Our starting design is a 120-residue nanobody, modelled against a DUF493 domain-containing protein from Helicobacter. Every gain, loss or tie in affinity that follows is a computational estimate rather than a measurement, and the structures are computed too.

Here is the target: MQHIEGKPDITYPCQWEYRIVGEKQHRIEEIVGDIMQKPYYLEVKNHSSGGRFVSMHLSTMVDSEEERNEIFSKLANHKEIKMVI

And here is the starting nanobody: QVQLQESGGGLVQPGGSLRLSCAASGSTEKHYFMGWYRQTPGNQRELVATISHFGRTEYADSLKGRFTISRENAENTVYLQMNSLKPEDTAIYYCKYEFMRRGSPPQVYWGQGTQVTVSS

Folding the sequences together gives this model.
């Protein structure tokens, strides 16, 4: 699910999905496991042609915009994570 | 349907130790959290400790150092080692099992609870 621009009214708690790109699936799994302190769902979505990158979808319930952004920042700032959407 | 079997509660003197266990059955979830909560009469359940399937733990601040949560991968079983027990640790201790599937709210299962009584 893409982030909605224009600051729509979001009712919390809500389910939020992040798209995470990195080179190694097992490392993304470990990184997410280290960051998340609450139940989450994580699955492989696809691999790049040639297998260099893997895209994984992380879904969790977020209780506030602050928590949503904190999770984003921890993921995006990790040096083994190529991209977070 | 997840079922939780708790054991290990009982009566113990101050300063003593107990080890609680909780075995989960009926679940094949890959990413789960298990934990222990406790409740005294007239109060809300409070967190004691949680552990994830990766072994990441969290404790109530007041209980750090006295209580240790651990798990056995092959059996979906978690343990709570309680040391240096005090009368204020007297409570019903509940096992909790949580997981999430895509597109659904978190699913939560509670055990029936096991009584821990710390008294001379």
């Amino acid at each position: 699910m893409q982030h909605i621009e224009g600051k729509p009214d979001i009712t919390y708690p809500c389910q939020w999905e992040y798209r995470i790109v990195g080179e190694k699936q097992h490392r993304i799994e470990e990184i997410v496991g280290d960051i998340m302190q609450k139940p989450y769902y994580l699955e492989v979505k696809n691999h790049s042609s040639g297998g260099r990158f893997v895209s994984m979808h992380l879904s969790t319930m977020v209780d506030s915009e602050e928590e949503r952004n904190e999770i984003f920042s921890k993921l995006a700032n990790h040096k083994e994570i190529k991209m977070v959407i | 349907q997840v079922q939780l079997q708790e054991s290990g509660g009982g009566l113990v003197q101050p300063g003593g130790s107990l080890r609680l266990s909780c075995a989960a059955s009926g679940s094949t979830e890959k990413h789960y959290f298990m934990g222990w909560y406790r409740q005294t009469p007239g109060n809300q359940r409070e967190l004691v400790a949680t552990i994830s399937h990766f072994g990441r733990t969290e404790y109530a601040d007041s209980l750090k150092g006295r209580f240790t949560i651990s798990r056995e991968n092959a059996e979906n079983t978690v343990y709570l080692q309680m040391n240096s027990l005090k009368p204020e640790d007297t409570a019903i201790y509940y096992c909790k099992y949580e997981f999430m599937r895509r597109g659904s709210p978190p699913q939560v299962y509670w055990g029936q609870g096991t009584q821990v009584t710390v008294s001379s």

Numbering runs sequentially along each chain, without an antibody scheme, and edits are always to the nanobody.

All three binding loops take part. In CDR1, Lys30 forms a salt bridge with target Glu29, His31 rests on target Tyr40 and Leu42, and Phe33 covers the target stretch from Gln37 to Tyr40. In CDR2, Phe54 and Arg56 meet a target helix. CDR3 lies over the target's strands and adjoining loop, where the nanobody's Met100 touches Gln15, Pro39, Tyr40 and Ser59 through Met61.

## Trial 1: Facing the helix

We begin with Phe54→His/Glu58→Asn. Phe54 lies against target Glu29 and Gly33, while Glu58 only grazes target Gln37.

Predicted affinity rises, and both edits are carried forward. His54 hydrogen-bonds to target Asp34 and the backbone of target Glu30, and the unedited His53 now hydrogen-bonds to target Tyr40. Asn58 has no steady contact. A polar ring plausibly suits this acidic helix, although neither edit is tested alone.

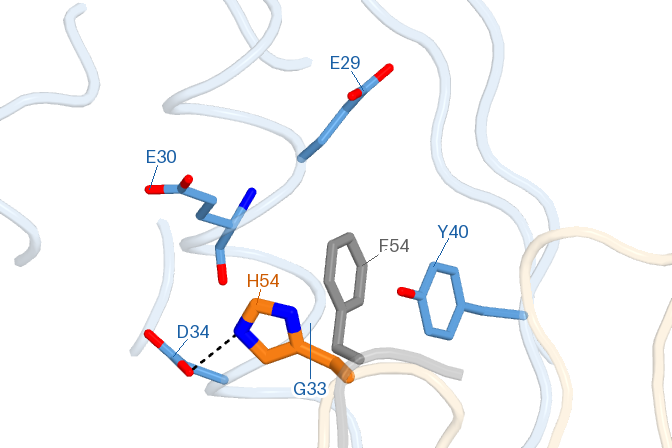
Phe54→His near target Glu30, Gly33 and Asp34, with the old side chain gray, the new one orange and target residues blue. The close-ups each come from a single predicted structure, whose polar contacts are dashed; the description keeps to bonds found in a majority of the models.

## Trial 2: Two rings

Next comes Phe33→His/Pro106→Thr. Phe33 spans target Gln37, Lys38, Pro39 and Tyr40, and Pro106 leans on target Met61.

This pair is expected to reduce affinity sharply, and the model cannot place the nanobody reliably. Histidine may be too polar for that patch, or CDR3 may miss proline's stiffness.

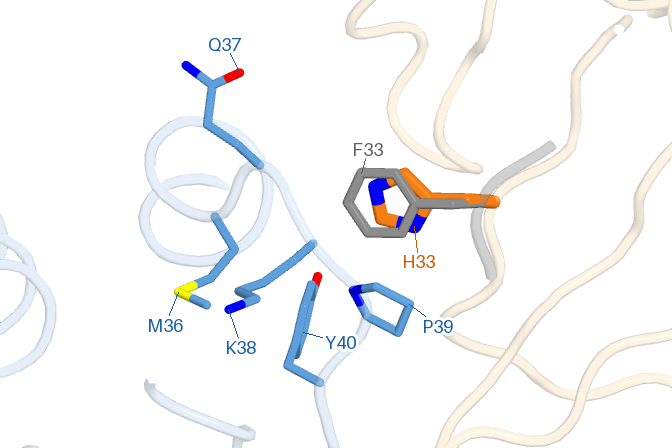
Phe33→His beside target Met36 through Tyr40.

## Trial 3: Three charges and a proline

Now consider Lys30→Tyr/Arg56→Lys/Arg102→Asn/Pro106→Trp. Lys30 pairs with target Glu29, and Arg56 contacts target Asp34 and Gln37. Arg102 bridges to target Glu17 and Glu43, while Pro106 touches target Met61.

The variant is far inferior by the score, with no dependable binding geometry. It gives up salt bridges and adds a bulky tryptophan, but we cannot single out a cause.

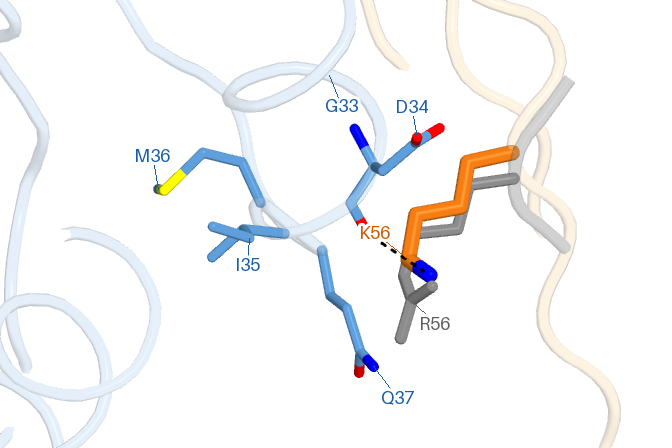
Arg56→Lys with target Gly33 through Gln37.

## Trial 4: Neighboring histidines

In His53→Tyr/His54→Tyr, both old residues make hydrogen bonds: His53 to target Tyr40, and His54 to target Glu30 and Asp34.

Predicted affinity falls. Tyr53 finds no lasting partner, and Tyr54 sits against target Glu29, Glu30 and Gly33 without hydrogen bonding. Arg56 gains a salt bridge to target Asp34 and Pro106 reaches target Pro39, apparently too little compensation. The longer rings may fit the polar contacts poorly.

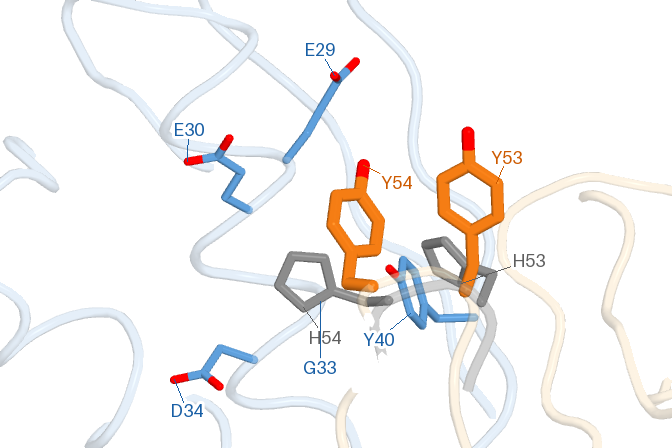
His53→Tyr/His54→Tyr with target Glu29, Glu30, Gly33, Asp34 and Tyr40.

## Trial 5: CDR1 and CDR3

Take Lys30→Glu/Glu98→Gly/Arg101→Leu/Gly103→Phe. Lys30 holds the salt bridge to target Glu29, and Glu98 rests on target Pro39. Arg101 and Gly103 merely brush target Tyr41 and Gln15, respectively.

Here predicted affinity falls steeply, and the pose becomes uncertain. Glu30 would put an acid beside the target's Glu29, and exchanging glycines could reshape CDR3. Either might contribute.

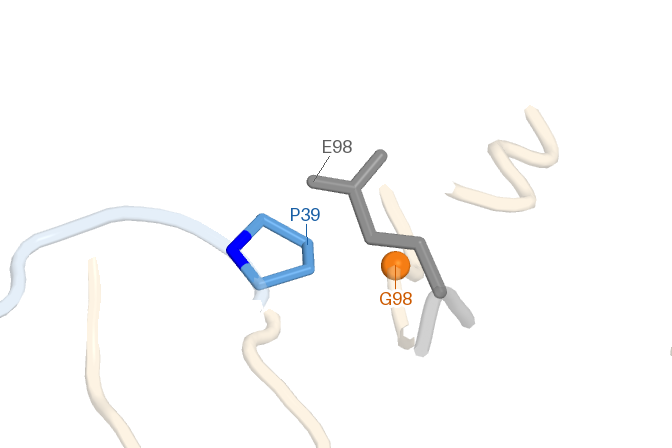
Glu98→Gly beside target Pro39.

## Trial 6: Two acids

Phe33→Asp/Phe99→Glu replaces two aromatics. Phe33 covers target Gln37 through Tyr40, whereas Phe99 hardly reaches target Pro39.

By the score, the result is far inferior, and no trustworthy complex emerges. Charged groups are probably costly where these rings sat, since burying a charge strips away its water.

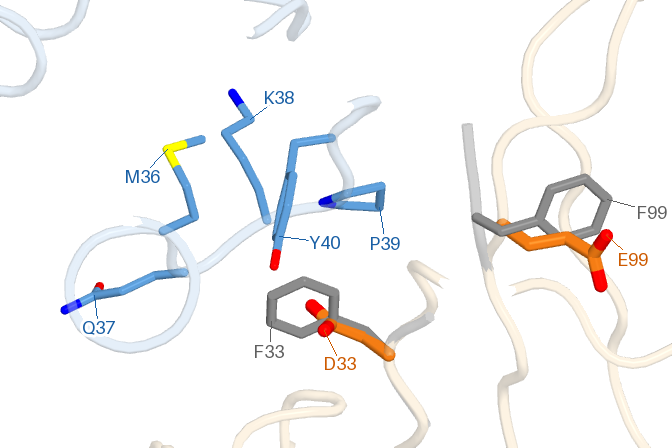
Phe33→Asp/Phe99→Glu laid onto the earlier design's pose, with target Met36 through Tyr40.

## Trial 7: All three loops

The edits are His31→Asn/His54→Phe/Asn58→Glu/Gly103→Tyr. His31 contacts target Tyr40 and Leu42, and His54 hydrogen-bonds to the target helix. Asn58 has no steady partner, and Gly103 skims target Gln15.

The combination is expected to reduce affinity greatly, and its placement is unreliable. Two edits simply restore starting residues, so losing the ring at 31 or adding one at 103 probably contributes.

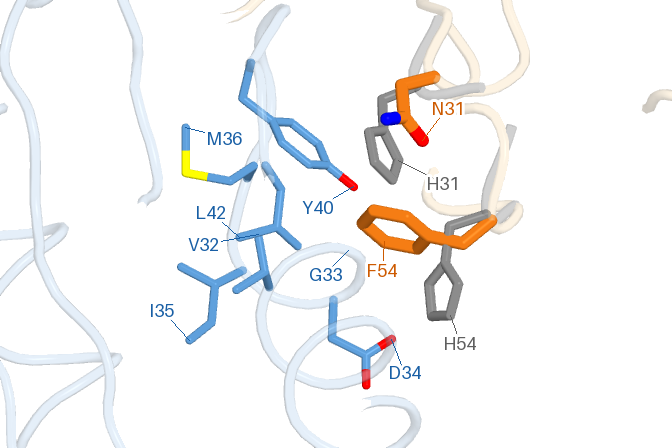
His54→Phe/His31→Asn laid onto the earlier design's pose, with target Val32 through Met36, Tyr40 and Leu42.

## Trial 8: Position 99

Phe99→Leu changes a residue with only marginal contact to target Pro39.

Predicted affinity falls. Leu99 is just as marginal, while Arg102 settles against target Glu43 and His53 loses its hydrogen bond to target Tyr40. These contacts offer no clear explanation; perhaps the aromatic ring supports the shape of CDR3.

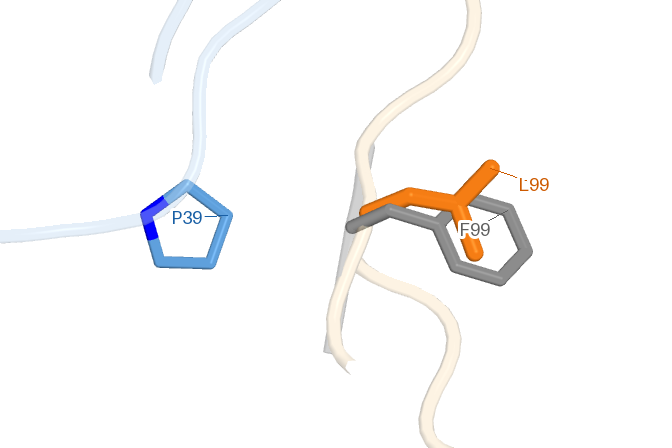
Phe99→Leu near target Pro39.

## Trial 9: Around target Tyr40

Phe33→Gln/His53→Phe alters two neighbors of target Tyr40. Phe33 lies along it and the preceding loop, and His53 hydrogen-bonds to it.

We get a large fall in predicted affinity and no convincing pose. Flexible, polar glutamine may be a poor substitute for a flat hydrophobic face, though the edit at 53 could matter too.

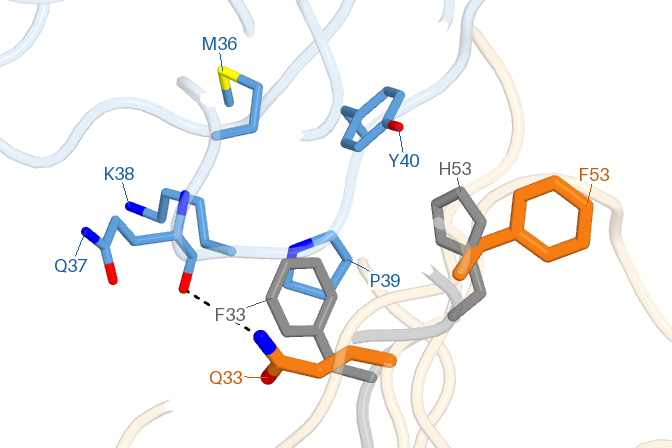
Phe33→Gln/His53→Phe with target Met36 through Tyr40.

## Trial 10: Branched side chains

With Phe33→Thr/Phe99→Val, we shorten both the residue covering target Gln37 through Tyr40 and the one grazing target Pro39.

This design is much inferior by the score, and the model settles on no clear arrangement. Such short side chains probably leave the rings' space unfilled.

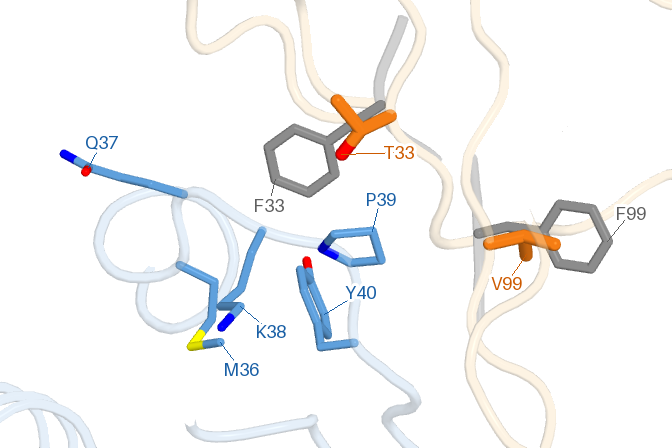
Phe33→Thr/Phe99→Val with target Met36 through Tyr40.

## Trial 11: The tip of CDR3

Next is Arg102→Tyr/Ser104→Phe. Arg102 lies on target Tyr41 and bridges to target Glu17 and Glu43, but also sits near the positively charged target Lys45. Ser104 just brushes target Gln15.

Predicted affinity is about unchanged, so neither edit is kept. Tyr102 retains the Tyr41 contact, and Phe104 has no steady partner. The salt bridges may be worth little once exposure to water and repulsion from Lys45 are counted.

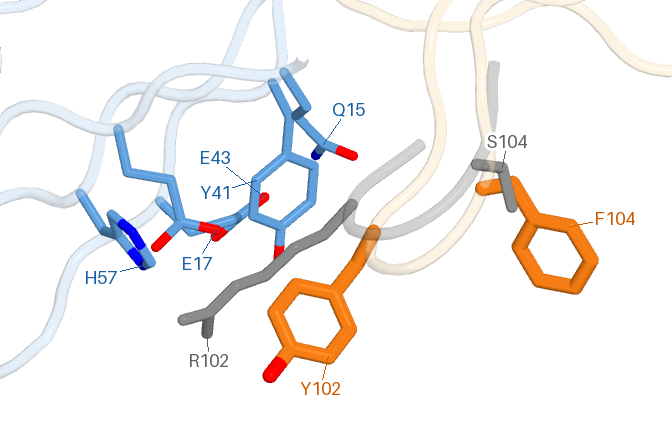
Arg102→Tyr/Ser104→Phe with target Gln15, Glu17, Tyr41, Glu43 and His57.

## Trial 12: Aliphatic side chains

Phe33→Met/Phe99→Ile keeps both positions hydrophobic. Phe33, again, spans target Gln37 through Tyr40, and Phe99 is at the fringe of target Pro39.

The pair is expected to reduce affinity, and the pose is in doubt. Hydrophobicity alone seems insufficient, suggesting that ring shape matters at one or both positions.

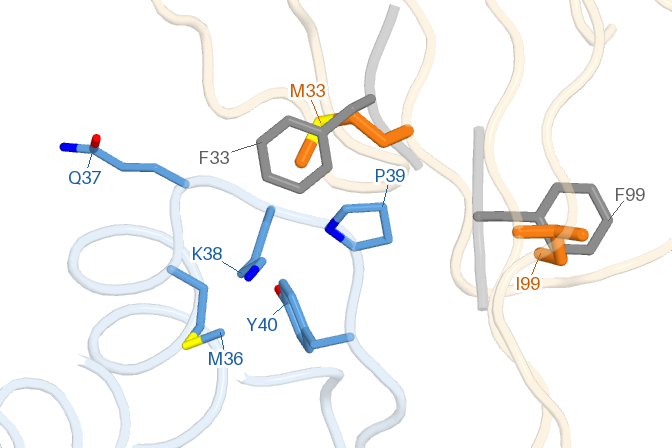
Phe33→Met/Phe99→Ile with target Met36 through Tyr40.

## Trial 13: The flanks of CDR3

In Glu98→Val/Pro106→Leu, the old residues rest on target Pro39 and Met61, respectively.

The variant is inferior by the score. Both new side chains touch target Pro39, and position 106 no longer engages target Met61. Losing that contact, or proline's restraint on the loop, could explain the decline, as could removing the charge at 98.

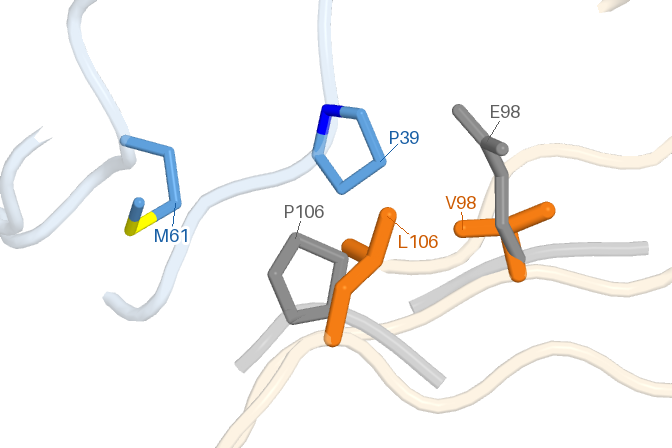
Glu98→Val/Pro106→Leu with target Pro39 and Met61.

## Trial 14: Position 31

His31→Tyr changes the ring that lies against target Tyr40 and Leu42.

This edit is expected to enhance affinity, and it joins the best design so far. Tyr31 keeps both contacts and adds a hydrogen bond to target Glu29. Tyrosine likely suits the spot because its ring covers hydrophobic surface while its hydroxyl can reach the acid.

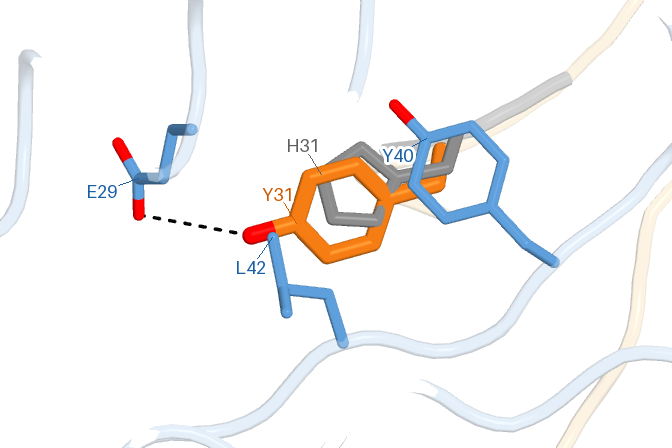
His31→Tyr with target Glu29, Tyr40 and Leu42.

## Trial 15: Positions 53 and 105

Now we try His53→Thr/Pro105→Gly. His53 touches and hydrogen-bonds to target Tyr40, while Pro105 has no consistent target contact.

Predicted affinity rises, and we keep both. Thr53 makes no steady contact, and Gly105 only grazes target Gln15. Meanwhile, Met100 trades target Ser59 for Tyr41. Glycine may let CDR3 settle differently, but the contacts leave the gain largely unexplained. The hydrogen bond at 53 appears dispensable.

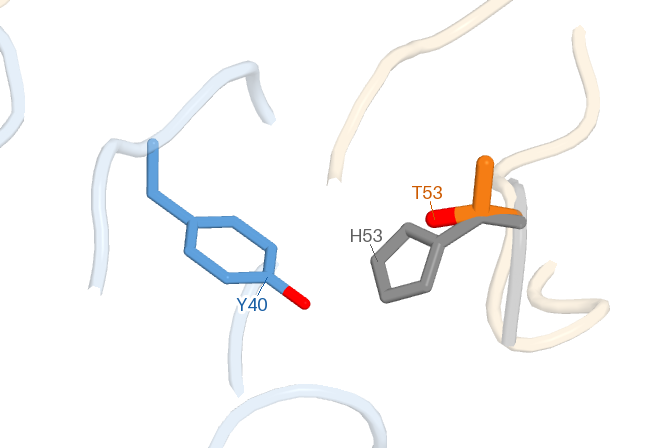
His53→Thr beside target Tyr40.

## Trial 16: Position 102

Arg102→Leu removes the charge that pairs with target Glu17 and Glu43, from a residue lying on target Tyr41 near Lys45.

The score shows essentially a tie, and the best design so far stands. Leu102 nestles against target Tyr41 and His57. Hydrophobic contact and relief of repulsion presumably balance the lost salt bridges.

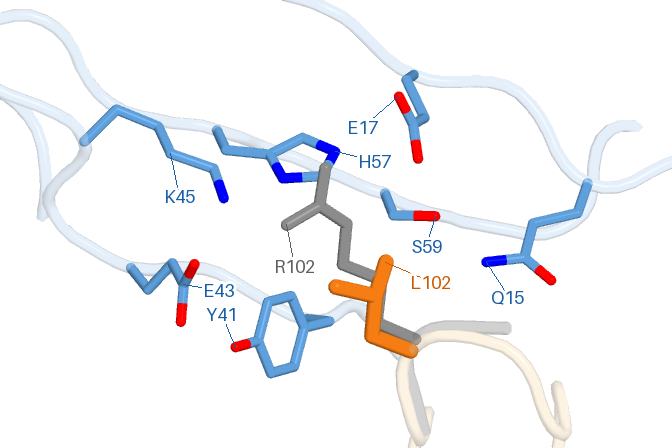
Arg102→Leu with target Gln15, Glu17, Tyr41, Glu43, Lys45 and His57.

## Trial 17: CDR2 and CDR3

Consider Arg56→Lys/Phe99→Tyr/Arg101→Ser/Arg102→Leu. Arg56 hydrogen-bonds to the backbone of target Asp34 and touches target Gln37. Phe99 and Arg101 brush target Pro39 and Gln15, respectively, and Arg102 has its salt bridges and Tyr41 contact on the target.

The set is superior by the score, and all four edits are kept. Lys56 preserves arginine's contacts and also lies against Asp34, while Tyr99 and Ser101 remain peripheral. Leu102 touches target Tyr41 and His57, and its backbone hydrogen-bonds to target Gln15. Since leucine alone was neutral, the gain probably depends on one or more of its companions.

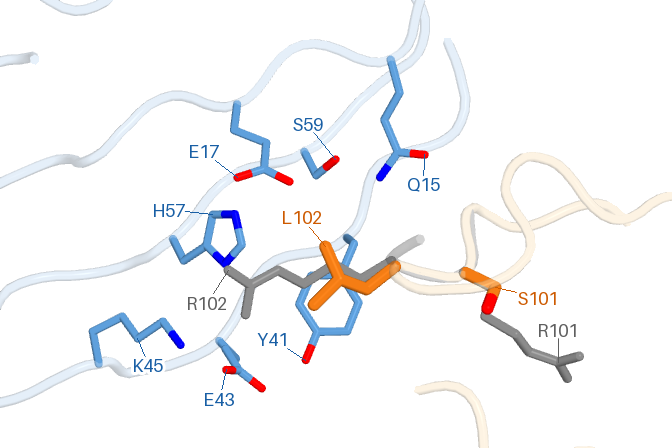
Arg102→Leu/Arg101→Ser with target Gln15, Glu17, Tyr41, Glu43, Lys45 and His57.

## The overall best design

Trial 17 gives the overall best, far superior to the start by the score and with a confidently modelled interface. It carries Phe54→His/Glu58→Asn, His31→Tyr, His53→Thr/Pro105→Gly and Arg56→Lys/Phe99→Tyr/Arg101→Ser/Arg102→Leu.

Its sequence is: QVQLQESGGGLVQPGGSLRLSCAASGSTEKYYFMGWYRQTPGNQRELVATISTHGKTNYADSLKGRFTISRENAENTVYLQMNSLKPEDTAIYYCKYEYMSLGSGPQVYWGQGTQVTVSS

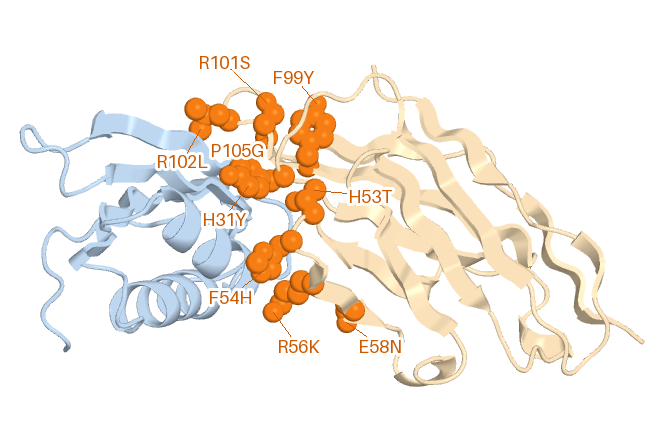
The whole final complex, with the target pale blue, the nanobody pale orange and side chains that differ from the start as orange spheres.

So what does this target want? Around its Pro39 and Tyr40, the predictions favor broad hydrophobic cover from the nanobody's Phe33 and Met100. Every variant replacing Phe33 loses its reliable pose, though each carries a second edit, and Met100 is never varied. Tyr31 extends that cover to target Leu42 while hydrogen-bonding to target Glu29.

Along the target's acidic helix, the predictions favor hydrogen-bond donors and positive charge: the nanobody's Lys30 toward Glu29, and its His54 and Lys56 toward Asp34. In CDR3, they favor an aromatic at 99, with Glu98 and Pro106 left against target Pro39 and Met61. Position 102 consistently touches target Tyr41 in the reliable models, and leucine serves about as well as arginine.

The predictions argue against shrinking or charging position 33 and against replacing the ring at 99 with an aliphatic chain. More tentatively, they also disfavor an acid at 30 and bulky aromatics at 53, 54 or 103.